Designing a minibinder against aminoglycoside phosphotransferase

Target, aminoglycoside phosphotransferase from Streptomyces: MSGNTVMPPEVDLWVKRKVPGVEFIADAPWPRRSSSRVWRVHLRTHSVYVKVSRNALRYQREVYAYRHAAAALGAGRAPRLLDTDPRLGVIMTSALPGSRVLGLKLRTGQERTVHSLAGGLLRRWHELERPHPAARARAIADVDEKVEAAAAHVPKITHLLSDRHRSGIERAGQVLRLLAPYLPLGFRHGDFQARNWQWDGAARALGLFDFEESGSGIAVEDFVWLAADTWPSQPHLQTACQAGYGRDFSADEARALDAYSVLAALDDLQWAHRNNDGAEIARAVTILERVSARLL

Starting binder: MFFFSDDSSIYILFYLRRRPDGSFRLSQDYFILDDDELDDLKEAASSSSSDDDDDDYKPLGAFRSDDDDIDDVIRDLSSLL

Folding the sequences together gives this model.
Amino acid sequence: MSGNTVMPPEVDLWVKRKVPGVEFIADAPWPRRSSSRVWRVHLRTHSVYVKVSRNALRYQREVYAYRHAAAALGAGRAPRLLDTDPRLGVIMTSALPGSRVLGLKLRTGQERTVHSLAGGLLRRWHELERPHPAARARAIADVDEKVEAAAAHVPKITHLLSDRHRSGIERAGQVLRLLAPYLPLGFRHGDFQARNWQWDGAARALGLFDFEESGSGIAVEDFVWLAADTWPSQPHLQTACQAGYGRDFSADEARALDAYSVLAALDDLQWAHRNNDGAEIARAVTILERVSARLL
Amino acid sequence: MFFFSDDSSIYILFYLRRRPDGSFRLSQDYFILDDDELDDLKEAASSSSSDDDDDDYKPLGAFRSDDDDIDDVIRDLSSLL
């Protein structure tokens, strides 16, 4: 729980110029980050958040989403964009009420409600997608990039993989490349999972945040972390989420989601290996085993 | 539905993205931007590229999607790799 990341001085000055009456500033890191790029700025009656984007692309994606997409979720379902500085890569937003869903102890009925609301918010987000040849071209390129990155990981961790795992990885790449020209597109969140959901239990309201990976893409990919990590042991949450989303997946989408789950498990395995996290290695291998069997 | 001003256009942003082996891949994104947003994008890209501690992305430029030469732009950018 040690917060050791200090806001860069030029950002601190910017913040204090933009919002008079700063009382104190605290780290607000995401779970499992070694250093913070997000701070909570405490004012007399409320807080705002300040984020320094990792690079210009992530800055652009996030600012674009706040300006053009967040309102589609409905009032209070995303932070409000308060200020930006493209030179500093800094973004200031309002604070959503409640708590991040990841780590909350929710009763079963509350958890179903959260996942149904998340599905509904994601449906509104995806429906922002605007048909254009550039969107399809981007989606195809994104698949190629992800498949290529996965192949580059394999040699580094091949001692953790069986022949069936390697076959599953190859099959996942084949499936995604085959389907990318035809899969439904949407304006994706890009990191859709409980750590990016905010639950206000008093209002029974859910909000989304963290839009730095957003953009046009293959819509079903947004379910990958839920499908790989949550739904297998909690099928009632899949039912709730899909009900909120308002439709079931096509056969092609289900196949693509399995393929994306293989790539996600491989990413997670590479991270777990690099960090010597034996429990997470075992979990990633379990996911990879299950989903490879479904693809093969 | 996105809300856009009447003077917005669709831009394709091209980037070089670093592979694990150190070579580069041509990557793209697209946005619907008005003139002010395009200027902000250019300013962010210019500032980030000089001191960026994330060297996975090197911006190459933003091009209108209705440019008749867009396929030639992709080919020319790809030939630099």
């Amino acid at each position: 729980m040690s917060g050791n990341t200090v806001m860069p001085p030029e950002v601190d000055l910017w913040v204090k110029r933009k919002v008079p009456g700063v009382e104190f500033i605290a780290d607000a890191p995401w779970p499992r980050r070694s250093s913070s790029r997000v701070w909570r700025v405490h004012l007399r009656t409320h807080s705002v958040y300040v984020k320094v984007s990792r690079n210009a692309l992530r800055y652009q994606r996030e600012v674009y989403a706040y300006r053009h997409a967040a309102a589609a979720l409905g009032a209070g379902r995303a932070p409000r964009l308060l200020d930006t500085d493209p030179r500093l890569g800094v973004i200031m937003t309002s604070a959503l009420p409640g708590s991040r869903v990841l780590g909350l102890k929710l009763r079963t009925g509350q958890e179903r409600t959260v996942h149904s609301l998340a599905g509904g918010l994601l449906r509104r987000w995806h429906e922002l997608e605007r048909p254009h040849p550039a969107a399809r071209a981007r989606a195809i390129a994104d698949v190629d990039e992800k498949v290529e990155a996965a192949a580059a990981h394999v040699p580094k961790i091949t001692h953790l993989l069986s022949d069936r795992h390697r076959s599953g990885i190859e099959r996942a790449g084949q499936v995604l490349r085959l389907l990318a020209p035809y899969l439904p597109l949407g304006f994706r969140h890009g990191d859709f999972q409980a750590r990016n959901w905010q639950w206000d239990g008093a209002a029974r309201a859910l909000g989304l945040f963290d839009f730095e990976e957003s953009g046009s893409g293959i819509a079903v990919e947004d379910f990958v972390w839920l499908a790989a990590d949550t739904w297998p042991s909690q099928p009632h949450l899949q039912t709730a989420c899909q009900a909120g989303y308002g439709r079931d997946f096509s056969a092609d989408e289900a196949r693509a989601l399995d393929a994306y789950s293989v790539l996600a498990a491989l990413d997670d395995l590479q991270w777990a290996h690099r960090n010597n996290d034996g429990a997470e290695i075992a979990r990633a291998v379990t996911i990879l085993e299950r989903v490879s069997a479904r693809l093969l | 539905m996105f809300f856009f001003s009447d003077d917005s256009s669709i831009y394709i942003l091209f980037y070089l993205r670093r592979r694990p082996d150190g070579s580069f891949r041509l990557s793209q994104d697209y946005f619907i931007l008005d003139d002010d947003e395009l200027d902000d994008l250019k300013e962010a890209a210019s500032s980030s590229s000089s001191d960026d501690d994330d060297d996975d992305y090197k911006p190459l430029g933003a091009f209108r999607s209705d440019d008749d030469d867009i396929d030639d732009v992709i080919r020319d950018l790809s030939s630099l790799l």

All structures and binding outcomes here were predicted by modeling, not measured.

The first mutant combined I32P and Y57F, and the predicted result was a large loss of binding. In the parent sequence, the best binder so far, I32 made a backbone hydrogen bond to target Y64, and Y57 rested against target N55 and L57. The mutant could not be placed reliably. Proline lacks an amide hydrogen and fits strands poorly, so it may have distorted the binder's second strand.

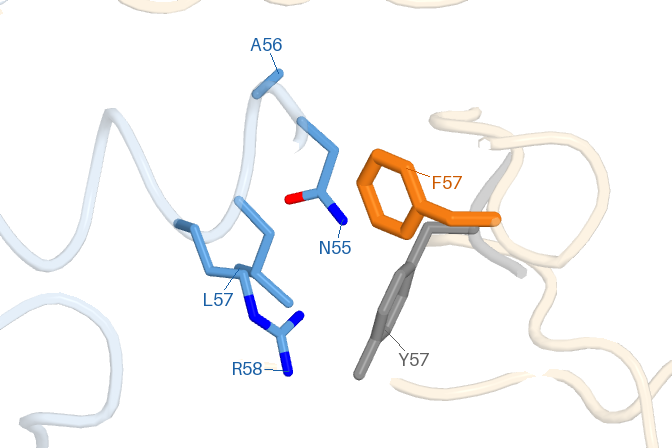
Binder Y57F near target N55, A56, L57 and R58, with the old side chain gray, the new one orange and target residues blue. Only one of the repeated predictions is pictured each time, with dashes for its possible hydrogen bonds; the text goes by what most predictions agree on, which may be fewer bonds.

Per the model, Q28E with F31Y probably impaired recognition of the target severely. On the second strand, Q28 had only grazed target A137 and R138, whereas F31 lay against target Q60, R61 and Y64. No dependable complex emerged. That site may not accommodate an added hydroxyl, although the new charge could also have contributed.

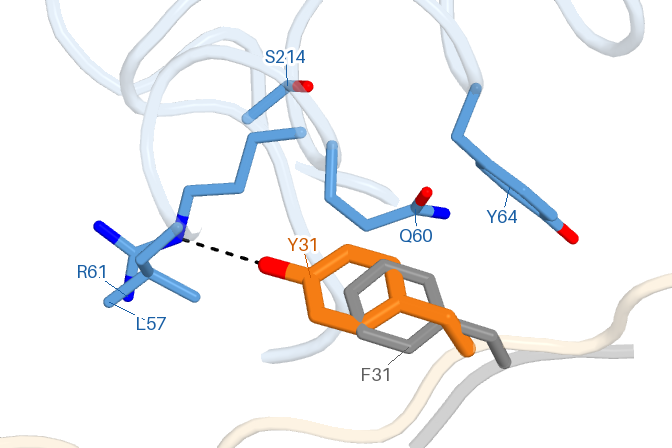
Binder F31Y near target L57, Q60, R61 and Y64.

Compared with the parent sequence, the binder carrying D6S, I32P and E43S showed a large loss of predicted affinity. Loop residue D6 had no lasting contact, while E43, in the first helix, leaned on target P86 and R87. The binding mode was again uncertain. A second setback with I32P strengthened the suspicion against proline without isolating it.

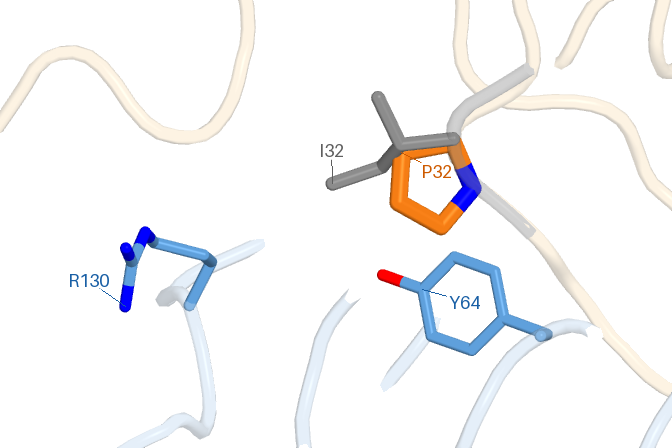
Binder I32P near target Y64 and R130.

When the binder took on R25W and D29S, modeled binding fell sharply. These second-strand residues had formed salt bridges, R25 with target E148 and D29 with target R61 and R138. Tryptophan still touched target E145 but could not pair with a charge, and serine only brushed the arginines. Losing these ion pairs probably outweighed a new backbone hydrogen bond from binder P20 to target K156.

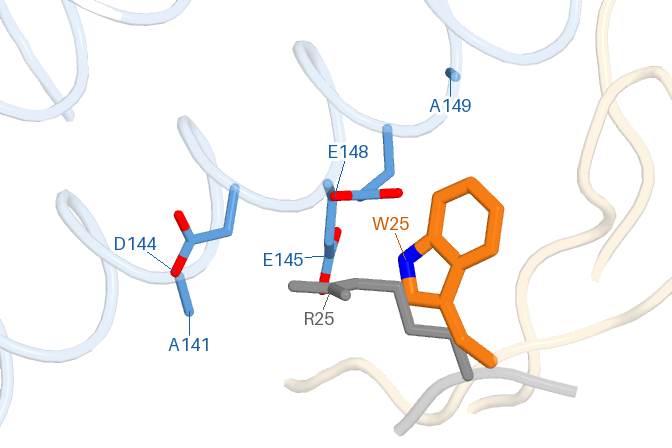
Binder R25W near target D144, E145 and E148.

According to the model, F31S, L41S and D54Y together probably weakened recognition greatly. Binder F31 and the helical L41 had both covered target Q60, and loop residue D54 had hydrogen-bonded to target N55. The mutant had no trustworthy placement, but replacing two large hydrophobic side chains with serine plausibly hollowed out the interface.

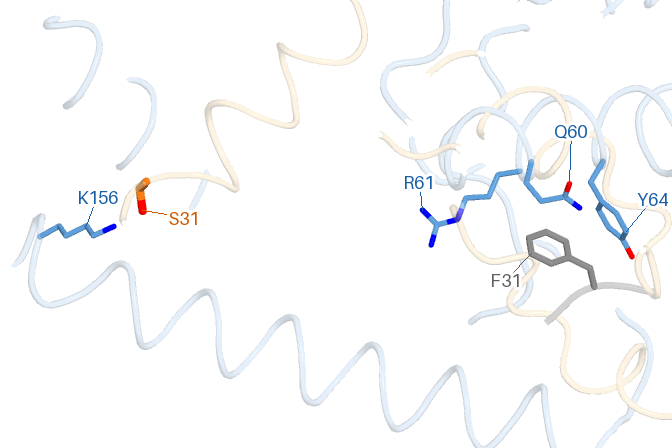
Binder F31S, overlaid on the parent's pose, near target Q60, R61 and Y64.

Relative to the parent sequence, the mutant with F2L, I32L and D40E lost predicted affinity. In the N-terminal loop, L2 kept target H68, A69 and L128 but no longer reached F187. Binder L32 preserved the backbone hydrogen bond, and E40 retained the salt bridge to target R67 while adding hydrogen bonds to target Y59 and T84. These contacts did not clearly explain the decline.

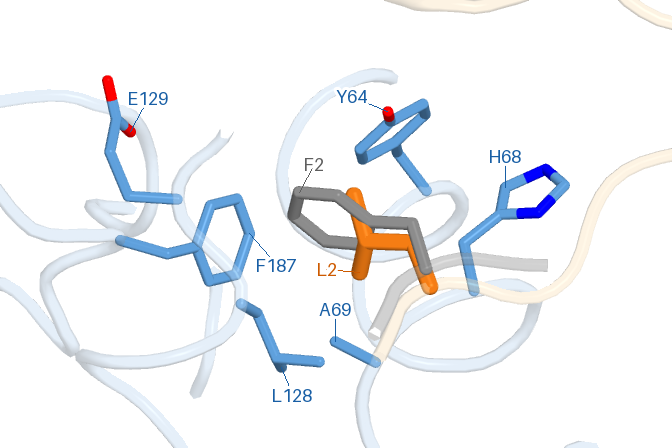
Binder F2L near target H68, A69, L128 and F187.

Introducing F31H and I32Q resulted in a steep drop in computed binding. Both mutations made the second strand more polar where it had met target Y64, and no reliable complex was found. Histidine, though aromatic, may have been a poor substitute for phenylalanine's larger nonpolar face.

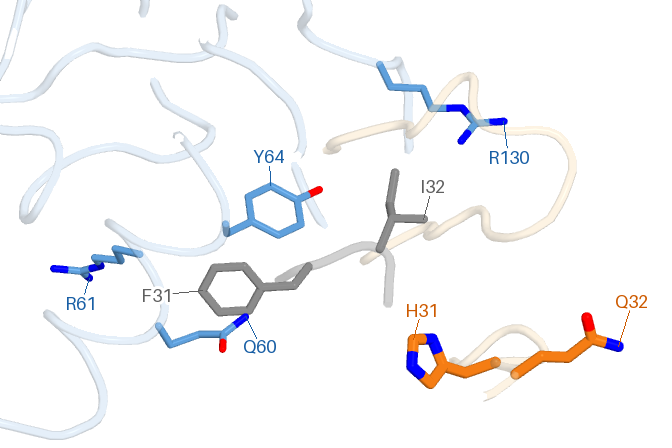
Binder F31H and I32Q, overlaid on the parent's pose, near target Q60, R61, Y64 and R130.

Per the model, F4I with Y57F probably left recognition about the same. Binder residue 4 exchanged target Y64 and H68 for R130. Nearby, binder F3 lost its backbone hydrogen bond to target H68, while binder M1 gained one to target E127. On the third strand, F57 kept the tyrosine's partners and added target A56, suggesting that the hydroxyl was dispensable. Neither mutation was retained.

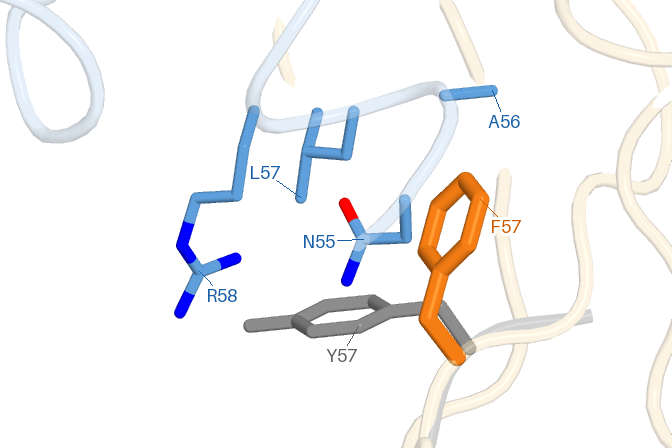
Binder Y57F near target N55, A56, L57 and R58.

In comparison to the parent sequence, the binder carrying F2L and D29E gained predicted affinity. L2 again gave up target F187. The longer E29 lay against target R61 and kept that salt bridge but released R138, which now hydrogen-bonded to the backbone of binder Q28. Binder D54 also picked up target R54. Glutamate's reach may have let the strand settle more favorably, though neither mutation was tested alone. Both entered the parent sequence.

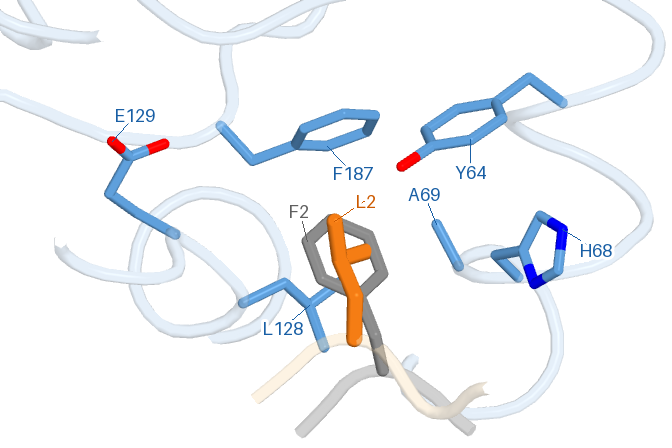
Binder F2L near target Y64, H68, A69, L128 and F187.

With L2Y and I10R, the expected result was a loss of binding. L2 had nestled among target H68, A69 and L128, and I10, on the first strand, had touched target H132. Neither replacement held a steady contact, the binder shifted, and its R17 took over the salt bridge to target E148 from R25. The larger, more polar side chains apparently fitted less well.

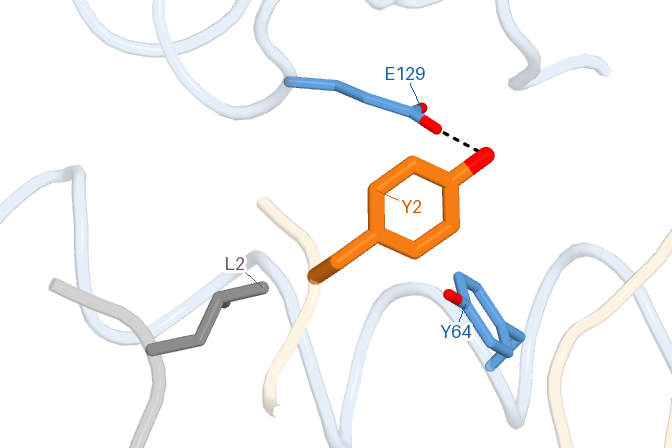
Binder L2Y, with the parent overlaid on the mutant's pose, near target Y64 and E129.

The model indicated that R17K, Q28V and I70L probably impaired recognition. K17, on the first strand, preserved the salt bridge to target E145, and residue 70, in the second helix, had no stable contact before or after. V28 lost the backbone hydrogen bond to target R138, a plausible cause, despite a new salt bridge between binder D52 and target R54.

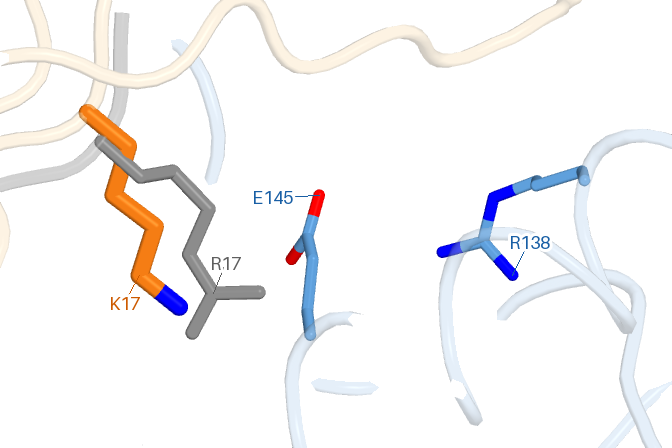
Binder R17K near target R138 and E145.

Against the parent sequence, the mutant bearing Y30Q, F31I and D54K showed far lower predicted affinity. It removed adjacent rings from the second strand, where Y30 had covered target A134, A135 and S216, and F31 had covered target Q60, R61 and Y64. It also put a positive charge at a position that had touched target R54. Without a credible complex, lost packing and repulsion both remained possible explanations.

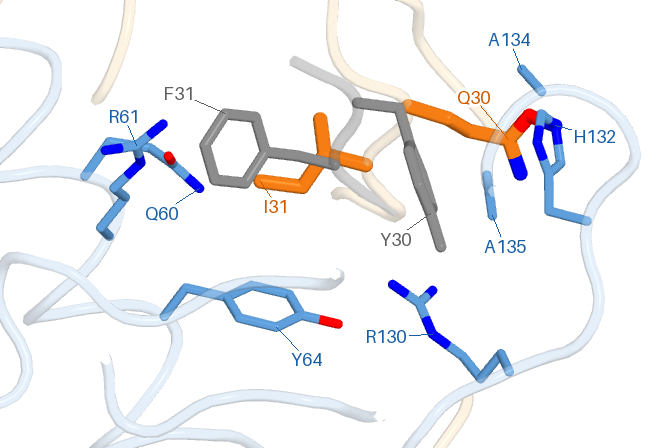
Binder Y30Q and F31I near target Q60, R61, Y64, A134 and A135.

When the binder took on S27K, L38A and Y57F, modeled binding improved. On the second strand, K27 replaced a hydrogen bond to target E145 with a salt bridge. Helical residue 38 made no lasting contact in either form, and F57 kept target N55 and L57. Binder L13 and E29 also reached target L57, although some contacts elsewhere lapsed. The new ion pair was a likely but unproven contributor. All three mutations joined the parent sequence.

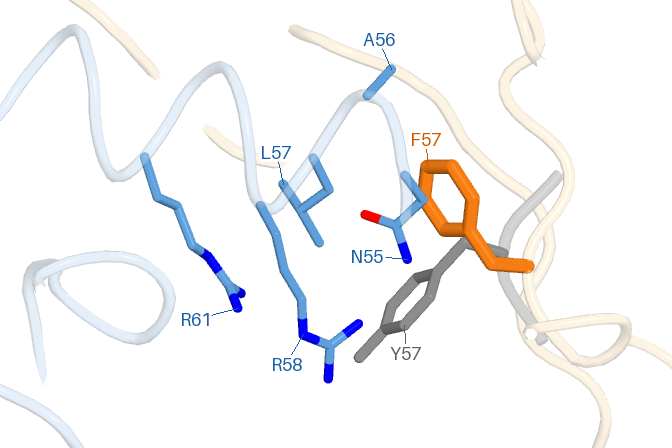
Binder Y57F near target N55, L57, R58 and R61.

Per the model, S48V with F57W probably weakened recognition. Loop residue 48 went from skimming target A56 to skimming target R37, V52, S53 and R54, while W57 kept the same partners. The binder shifted, separating its L2 from target L128 and its L13 from target L57. Added bulk at either mutated position may have forced the move.

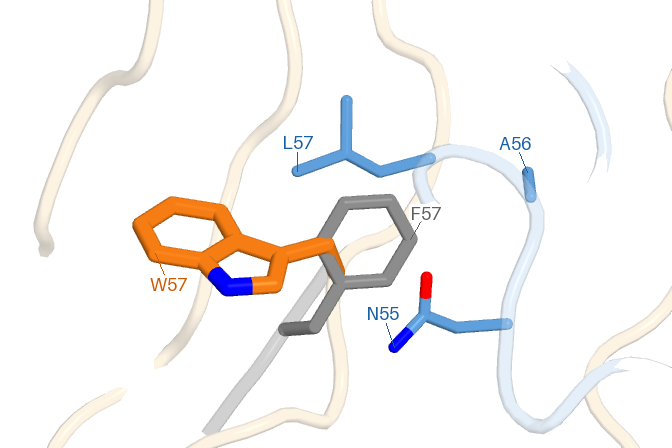
Binder F57W near target N55, A56 and L57.

Compared with the parent sequence, the binder carrying Q28V and I70L showed a large loss of computed affinity. V28 again lost the backbone hydrogen bond to target R138, and L70 still made no steady contact. Binder K27 now approached the like-charged target R61. Branched valine may have repositioned the strand, since a side chain can influence bonds made by its backbone, but an indirect effect of I70L could not be excluded.

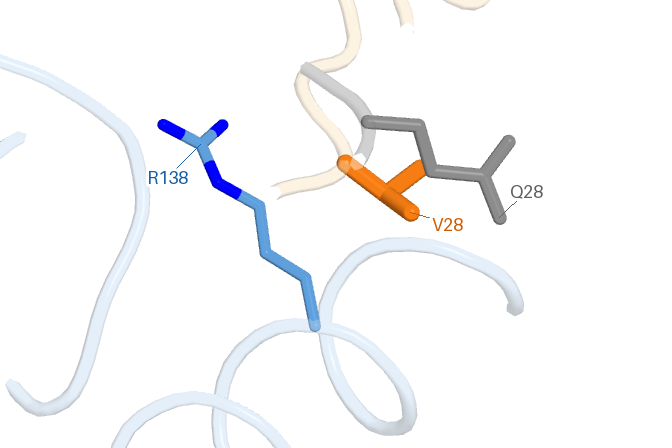
Binder Q28V near target R138.

The best design overall carried F2L, S27K, D29E, L38A and Y57F. Its interface was modeled with confidence, and it was predicted to bind better than the starting binder.

Final binder: MLFFSDDSSIYILFYLRRRPDGSFRLKQEYFILDDDEADDLKEAASSSSSDDDDDDFKPLGAFRSDDDDIDDVIRDLSSLL

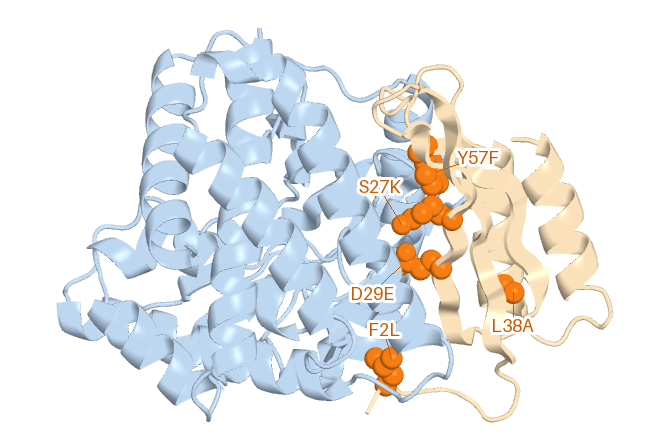
The whole final complex, with the target pale blue, the binder pale orange and side chains that differ from the start as orange spheres.

For this target, the predictions favored an interface built on the binder's second strand. That meant phenylalanine at 31 against target Q60, R61 and Y64, tyrosine at 30 against target A134, and backbone hydrogen bonds from Q28 and I32 to target R138 and Y64, respectively. They also favored complementary charges, with binder R25 and K27 facing target E148 and E145, and binder E29 and D40 facing target R61 and R67. At the edges, leucine at binder position 2 suited the patch around target H68 and L128, and phenylalanine at 57 sufficed against target N55 and L57.

The predictions disfavored mutants that replaced binder F31, placed proline at 32 or valine at 28, removed the charges at 25 and 29, or introduced tyrosine at 2 or tryptophan at 57. Because every mutant combined mutations, each of these preferences remained an inference.